The starting design is a 78-residue minibinder, built mostly of β-strands, that sits against the edge of a strand in its target, a YgiT-type zinc finger protein from Enterobacteriaceae.

Target sequence: MKSVTKPCPICGEDALSFNQTNQLVNIKVKPPTIREVPSVVYVCDTHGWFSLSEQINRLVTSNDDPAAKQKLAVIVKERYVPEQDQPLALKPIESLA

Starting design: GVRISAEDLERLLKDGKAEKLETKYYTNYTLRFGDFVLRLQRFDDEEDEEDEDIYYAWLEVNARLYVDEDGNFVIVEV

A model of the two together, with the target as the first chain:
Amino acid sequence: MKSVTKPCPICGEDALSFNQTNQLVNIKVKPPTIREVPSVVYVCDTHGWFSLSEQINRLVTSNDDPAAKQKLAVIVKERYVPEQDQPLALKPIESLA
Amino acid sequence: GVRISAEDLERLLKDGKAEKLETKYYTNYTLRFGDFVLRLQRFDDEEDEEDEDIYYAWLEVNARLYVDEDGNFVIVEV
């Protein structure tokens, strides 16, 4: 897996970034569902290790929406735990807009 | 392939083949079996009553993840 340096979408500092396709599984519904979620992972020294869907990533990077960035910052700061061995993901229904 | 139920998660934890990290907002599982590592993040938002049994899943190897009609995770090697 090849990583590149990109600005952290929250703070703009250099972060490592790579693409990852995750799967979203819902076993509450009948029949259960699974779908692929193309995602971008960021490893930021300040904000930690988190995963954004491509759609959310475009919202916070390309659209330069300050409200979306602020909401993302709150979520990551509140939920990220350094002891975990996987990126923090956002719920699929979370809205940053 | 490998088929994993909710009962299997508890057995794997008891057998030391799985790890669990609980937070206020989510529970992470790391499941190791054979050459596969399956990572799960279950959303546990106490303030969202509709947020249950939804997992974000990731496999570290060349394999595909499915879910069967009973809600079991099914891993098939590619």

The binder's fifth strand pairs, backbone to backbone, with target residues Gln23 to Ile27. Its third and fourth strands meet a second stretch of the target, from Glu78 to Pro92. All structures and outcomes here come from prediction rather than measurement, and real binding may differ.

What F43L+L65F produces is much weaker predicted binding. In the starting design, strand residue Phe43 lies against the target's Leu90, Lys91 and Pro92, while Leu65, on the sixth strand, meets its Gln23 and Ile34. The variant cannot be placed reliably on the target, so there are no new contacts to interpret, and neither mutation can be singled out.

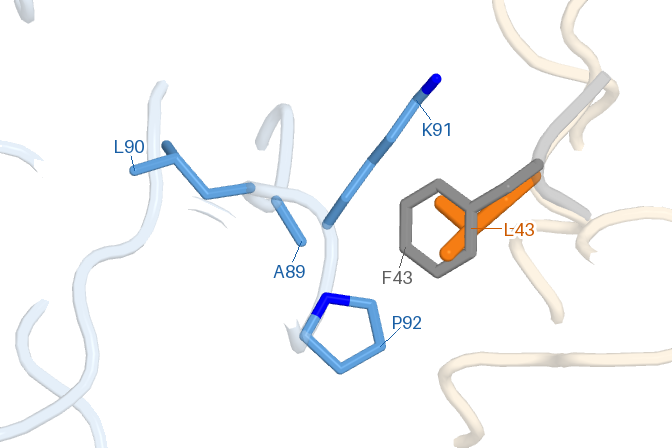
F43L beside target residues Leu90, Lys91 and Pro92, with the old side chain gray, the new one orange and the target blue. These views use one predicted model apiece and draw its polar contacts as dashes; the text counts only contacts that most of the models share.

From what the model says, L21S+T30S likely diminishes binding. On the binder's third strand, Ser30 preserves threonine's hydrogen bond to the target's Asp85. On the second, Ser21 only grazes the target's Gln84, where leucine rested. That lost packing is a plausible cause, though the mutations are not separated.

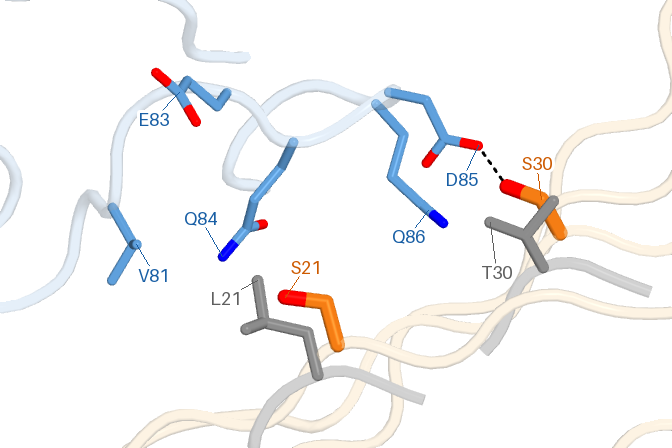
T30S and L21S near target residues Gln84 and Asp85.

V61E, applied to this binder, yields a tighter predicted binder and becomes the working design. Valine in this loop has no lasting contact with the target, whereas glutamate lies against its Met1 and hydrogen-bonds to that residue's backbone, perhaps adding an anchor. Elsewhere, the binder's Leu65 gains a backbone hydrogen bond to target Gln23, and its Asp51 loses a salt bridge to target Lys91.

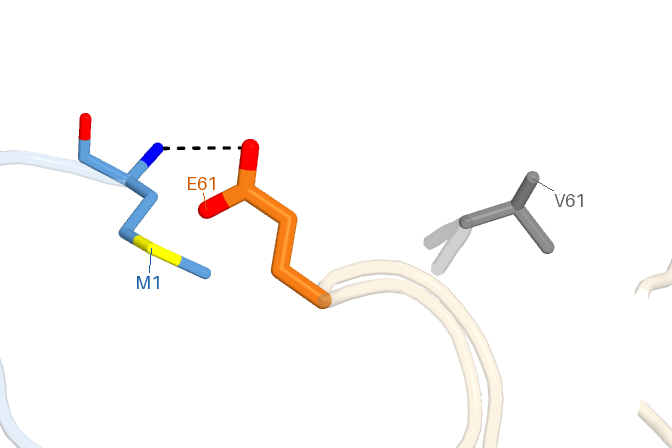
V61E beside the target's Met1, with the old binder laid onto the new pose.

With D53Q, predicted binding is essentially unaltered, and the working design keeps aspartate. Either loop residue touches the target's Ile27 and Lys28 and shares a backbone hydrogen bond with Ile27. That bond does not need a particular side chain, which may explain why the charge is dispensable.

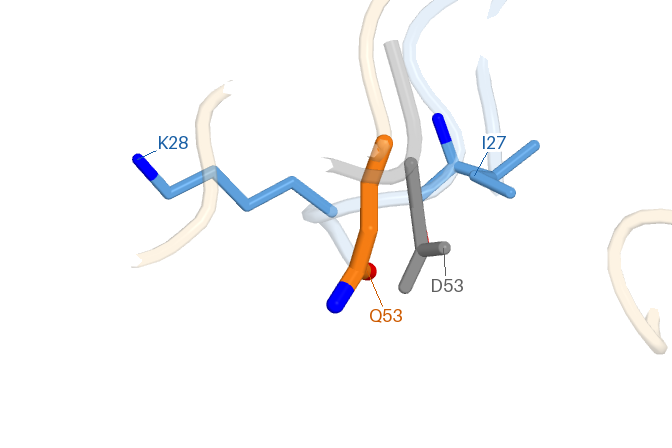
D53Q beside target residues Ile27 and Lys28.

The model suggests that Y26L+L65Y greatly diminishes binding. Tyr26, on the binder's third strand, hydrogen-bonds to the target's Gln84 and Arg79 backbone and leans against its Arg79 and Leu88. Leucine, shorter and without a hydroxyl, merely brushes Leu88. The binder's new Tyr65 bonds to target Gln23 but gives up leucine's hydrophobic contact with Ile34. Either loss could contribute.

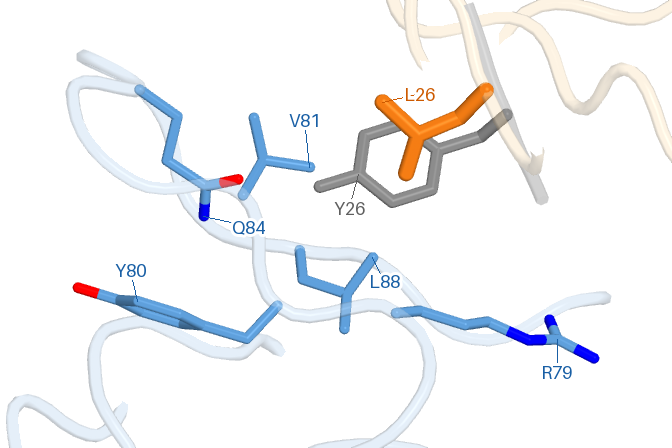
Y26L among target residues Arg79, Gln84 and Leu88.

L21F+D51Y yields a binder expected to hold more tightly, and both mutations join the working design. Phe21 keeps leucine's contact with the target's Gln84 and trades Glu83 for the hydrophobic Val81. In the binder's loop, Asp51 has no persistent partner by now, while tyrosine reaches the target's Pro92 and Ile93. Both rings meet nonpolar surface, which could account for the joint gain.

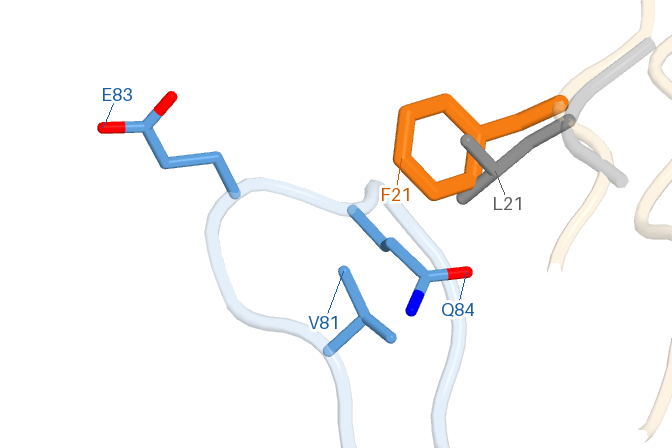
L21F near target residues Val81, Glu83 and Gln84.

What comes of L40Y+V67W is far weaker predicted binding. Leu40, on the binder's fourth strand, has only slight contact with the target's Gln86, and Val67, on the sixth, fits against its Pro32 and Ile34. Both replacements are bulkier, so crowding is conceivable, but the model finds no dependable arrangement of the complex to inspect.

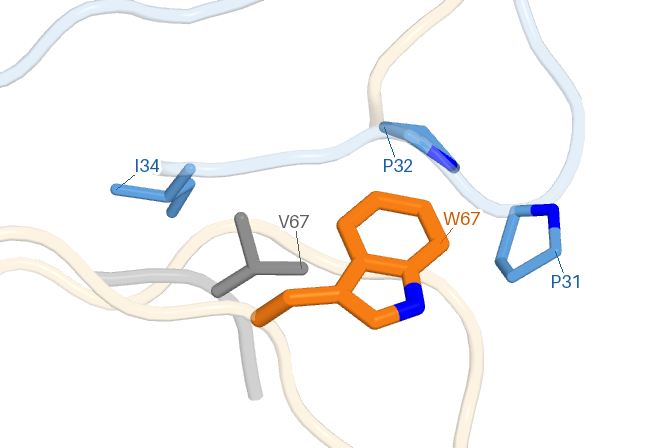
V67W near target residues Pro31, Pro32 and Ile34.

According to the model, Y26E+F43L likely weakens binding. Glu26 loses tyrosine's hydrogen bonds to the target's Arg79 and Gln84 and scarcely reaches its Leu88. Leu43 retains target Lys91 but drops phenylalanine's contacts with Ala89 and Leu90, and the binder shifts. Removing both rings plausibly leaves this stretch less well supported.

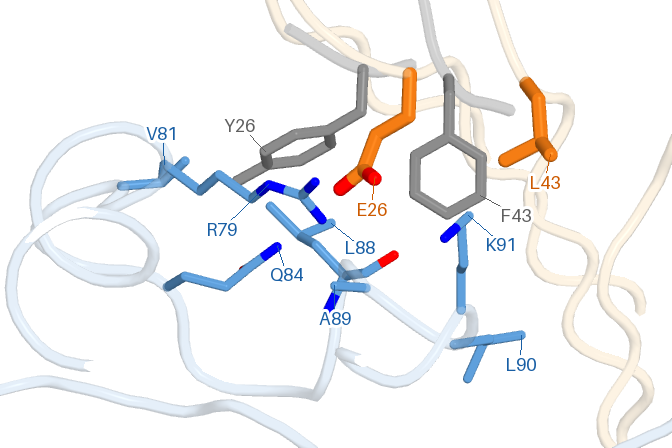
Y26E and F43L along target residues Arg79, Gln84 and Leu88 to Lys91.

L40Y alone yields a much looser predicted binder, so it needs no help from V67W to do harm. Tyr40 makes a backbone hydrogen bond to the target's Gln86, but the binder's Tyr26 loses its hold on target Arg79. Since leucine has so little direct contact, the larger ring may act indirectly, by disturbing the binder's sheet.

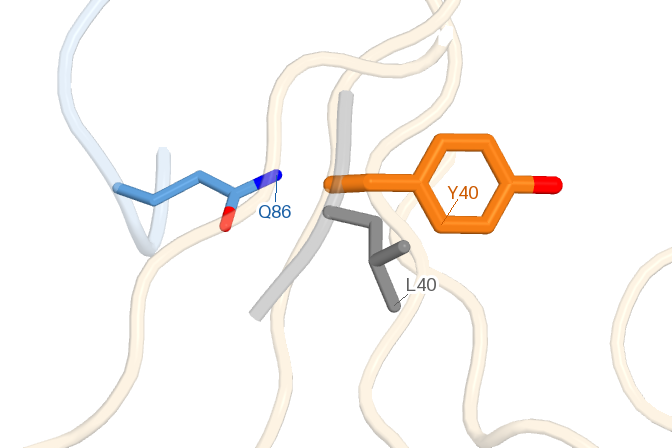
L40Y beside the target's Gln86.

The result of Y29V+Y55F is much weaker computed binding. On the binder's third strand, valine loses Tyr29's marginal contact with target Gln86. On the fifth, Phe55 keeps tyrosine's backbone pairing with target Val25 and its contact with Ile27. The binder shifts, and its Tyr25 loses a hydrogen bond to target Glu78, but the small local differences do not explain why.

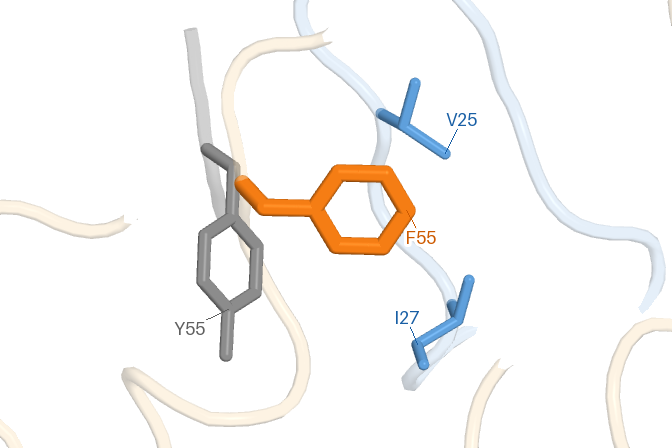
Y55F beside target residues Val25 and Ile27.

From what the model says, the reversion E61V likely diminishes binding sharply. Glutamate only just touches the target's Met1 in the current working design, and valine has no regular partner. The binder's Ala6 and Glu10 also lose their contacts with target Pro32 and Ile27. This agrees with the earlier preference for glutamate, though the Met1 contact seems too slight to explain the drop.

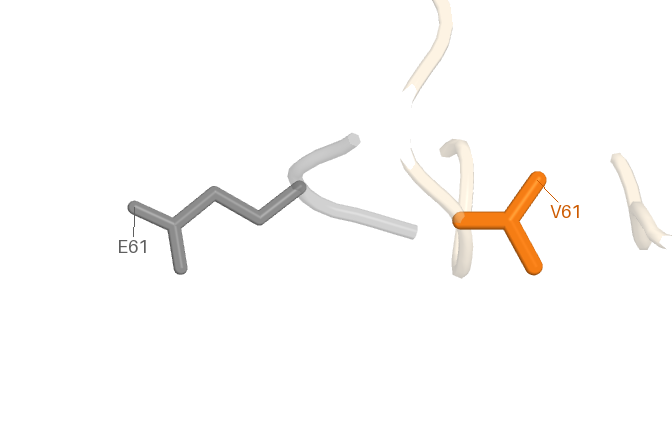
E61V, with the old binder laid onto the new pose and no target residue close enough to draw.

L40S, applied to the working design, gives a looser predicted binder. Serine, like tyrosine, bonds through its backbone to the target's Gln86, while the binder's Ala6 loses contact with target Pro32. With both a smaller and a larger residue faring worse, leucine's size and hydrophobicity probably help maintain the binder's shape.

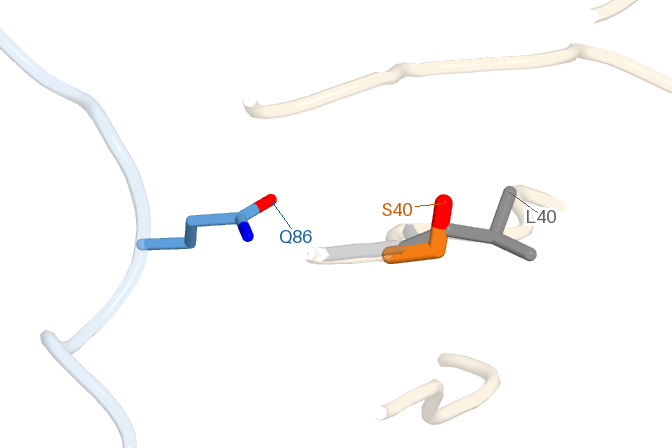
L40S beside the target's Gln86.

What F33L+W58F produces is tighter predicted binding, and the pair is carried forward. Neither residue at binder position 33, on the third strand, engages the target consistently. On the fifth, Phe58 keeps tryptophan's contacts with target Gln86 and Pro87 but lets go of Gln20. The binder's Glu52 gains a salt bridge to target Lys28. The smaller side chains may settle better, but the contacts cannot assign credit.

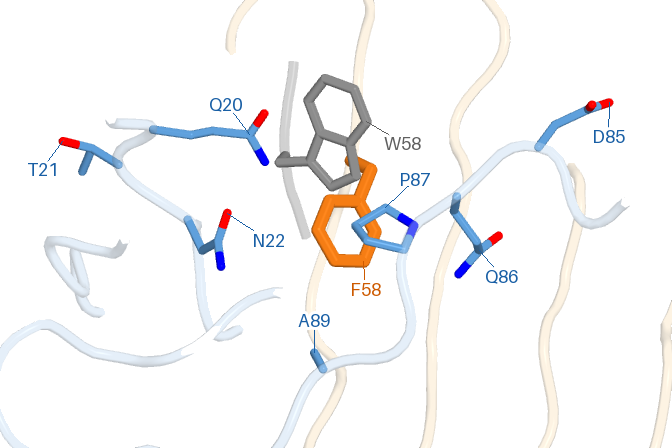
W58F near target residues Gln20, Gln86 and Pro87.

In the model, Y26W likely reduces binding. Tryptophan keeps tyrosine's hydrogen bond to the target's Arg79 backbone and its contact with Leu88, but lies against Val81 and Gln84 instead of Arg79. Meanwhile the binder's Phe21 and Asn28 both lose Gln84. The broader ring may be displacing its neighbours, suggesting that aromatic character alone is not enough.

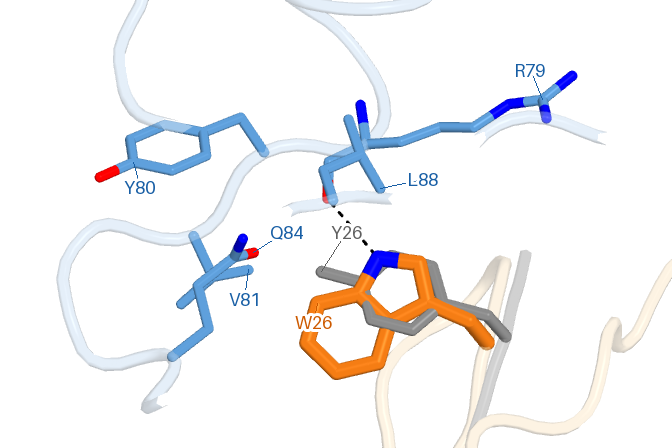
Y26W among target residues Arg79, Val81, Gln84 and Leu88.

Reverting with Y51D yields a far looser predicted binder. Tyrosine now rests against the target's Lys91 and Pro92, whereas aspartate hardly reaches Lys91 despite its complementary charge. The salt bridge from binder Glu52 to target Lys28 also disappears. This isolates a contribution from Tyr51, probably because a ring can cover proline and the aliphatic part of lysine.

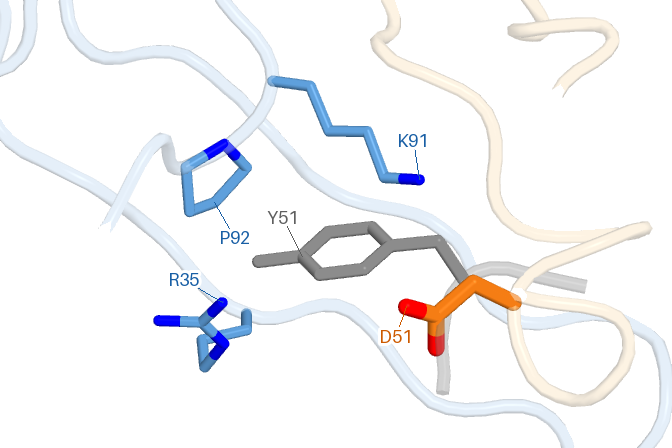
Y51D near target residues Lys91 and Pro92.

N28E+Y56H produces much weaker predicted binding. Asn28, on the binder's third strand, hydrogen-bonds to the target's Gln84 and Gln86; glutamate, which lacks the amide donor, keeps only a faint touch on Gln86. Tyr56, on the fifth, spans both target stretches, contacting Asn22, Leu24, Ala89, Leu90 and Pro92 and bonding to the Leu90 backbone. The smaller histidine retains just Leu24 and Ala89. Both losses may matter.

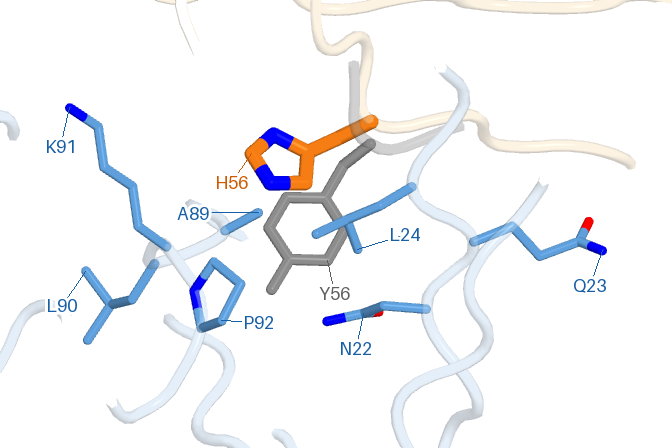
Y56H among target residues Asn22, Leu24, Ala89, Leu90 and Pro92.

From what the model says, Y26E+Y56R likely cuts binding severely. Arg56 keeps the bond to the target's Leu90 backbone and adds one to Asn22, but lacks tyrosine's packing against Leu90 and Pro92. Glu26 abandons target Arg79 and Leu88 and only skims Ala89. Charged side chains seem poor substitutes for these rings, although their separate effects are unknown.

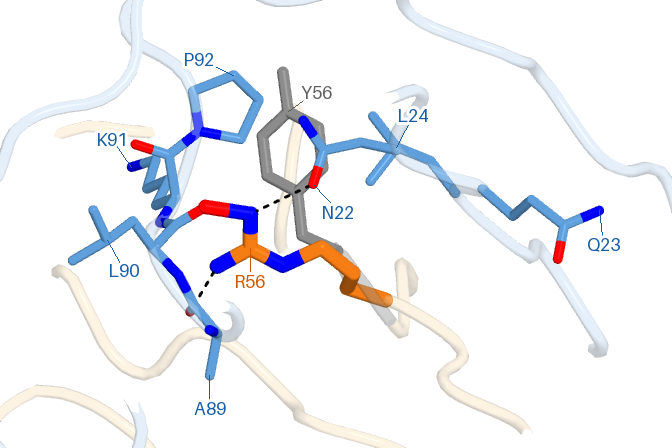
Y56R among target residues Asn22, Leu24, Leu90 and Pro92.

F21R+E61V, applied to this binder, yields a much looser predicted binder. Arg21 keeps the target's Gln84 but loses phenylalanine's contact with Val81. Val61 forfeits glutamate's contact and hydrogen bond with target Met1. Since E61V was already costly alone, arginine's share is uncertain.

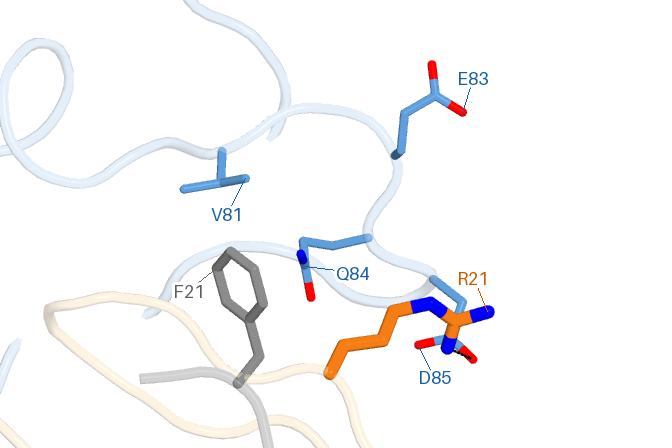
F21R near target residues Val81 and Gln84.

The best design overall carries L21F+F33L+D51Y+W58F+V61E. It has a confidently modelled interface and is predicted to bind far better than the start.

Final design: GVRISAEDLERLLKDGKAEKFETKYYTNYTLRLGDFVLRLQRFDDEEDEEYEDIYYAFLEENARLYVDEDGNFVIVEV

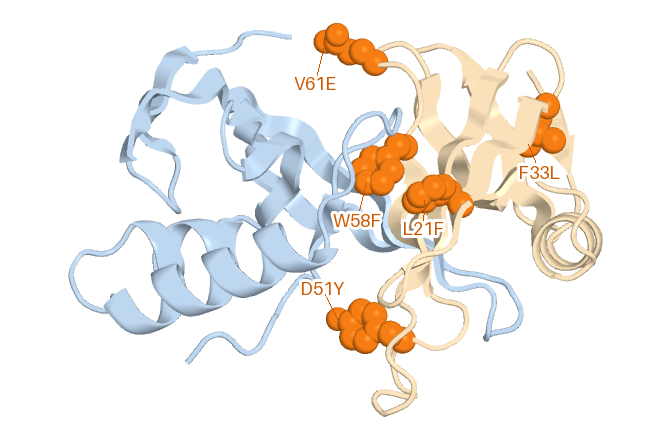
The final complex, with the target pale blue, the binder pale orange and the side chains that differ from the start as orange spheres.

For this target, the predictions favor a binder that pairs its backbone with the target's Gln23 to Ile27 and covers the second stretch with well-fitted aromatic rings. Single mutations support tyrosine at binder position 26, against target Arg79 and Leu88, and at 51, against target Lys91 and Pro92. They also support binder Glu61 near the target's N-terminus and Leu40, both perhaps acting partly indirectly. Binder position 53 accepts aspartate or glutamine.

Evidence from paired mutations is less specific, but favors keeping the binder's Tyr56 between the two stretches, phenylalanines at 21, 43 and 58, and the hydrogen-bonding amide of Asn28. The binder's Leu65 and Val67 provide hydrophobic contact with target Ile34. The predictions argue against swapping the interface rings for small or charged residues, enlarging binder position 26 to tryptophan, changing the size of 40, or returning 61 to valine.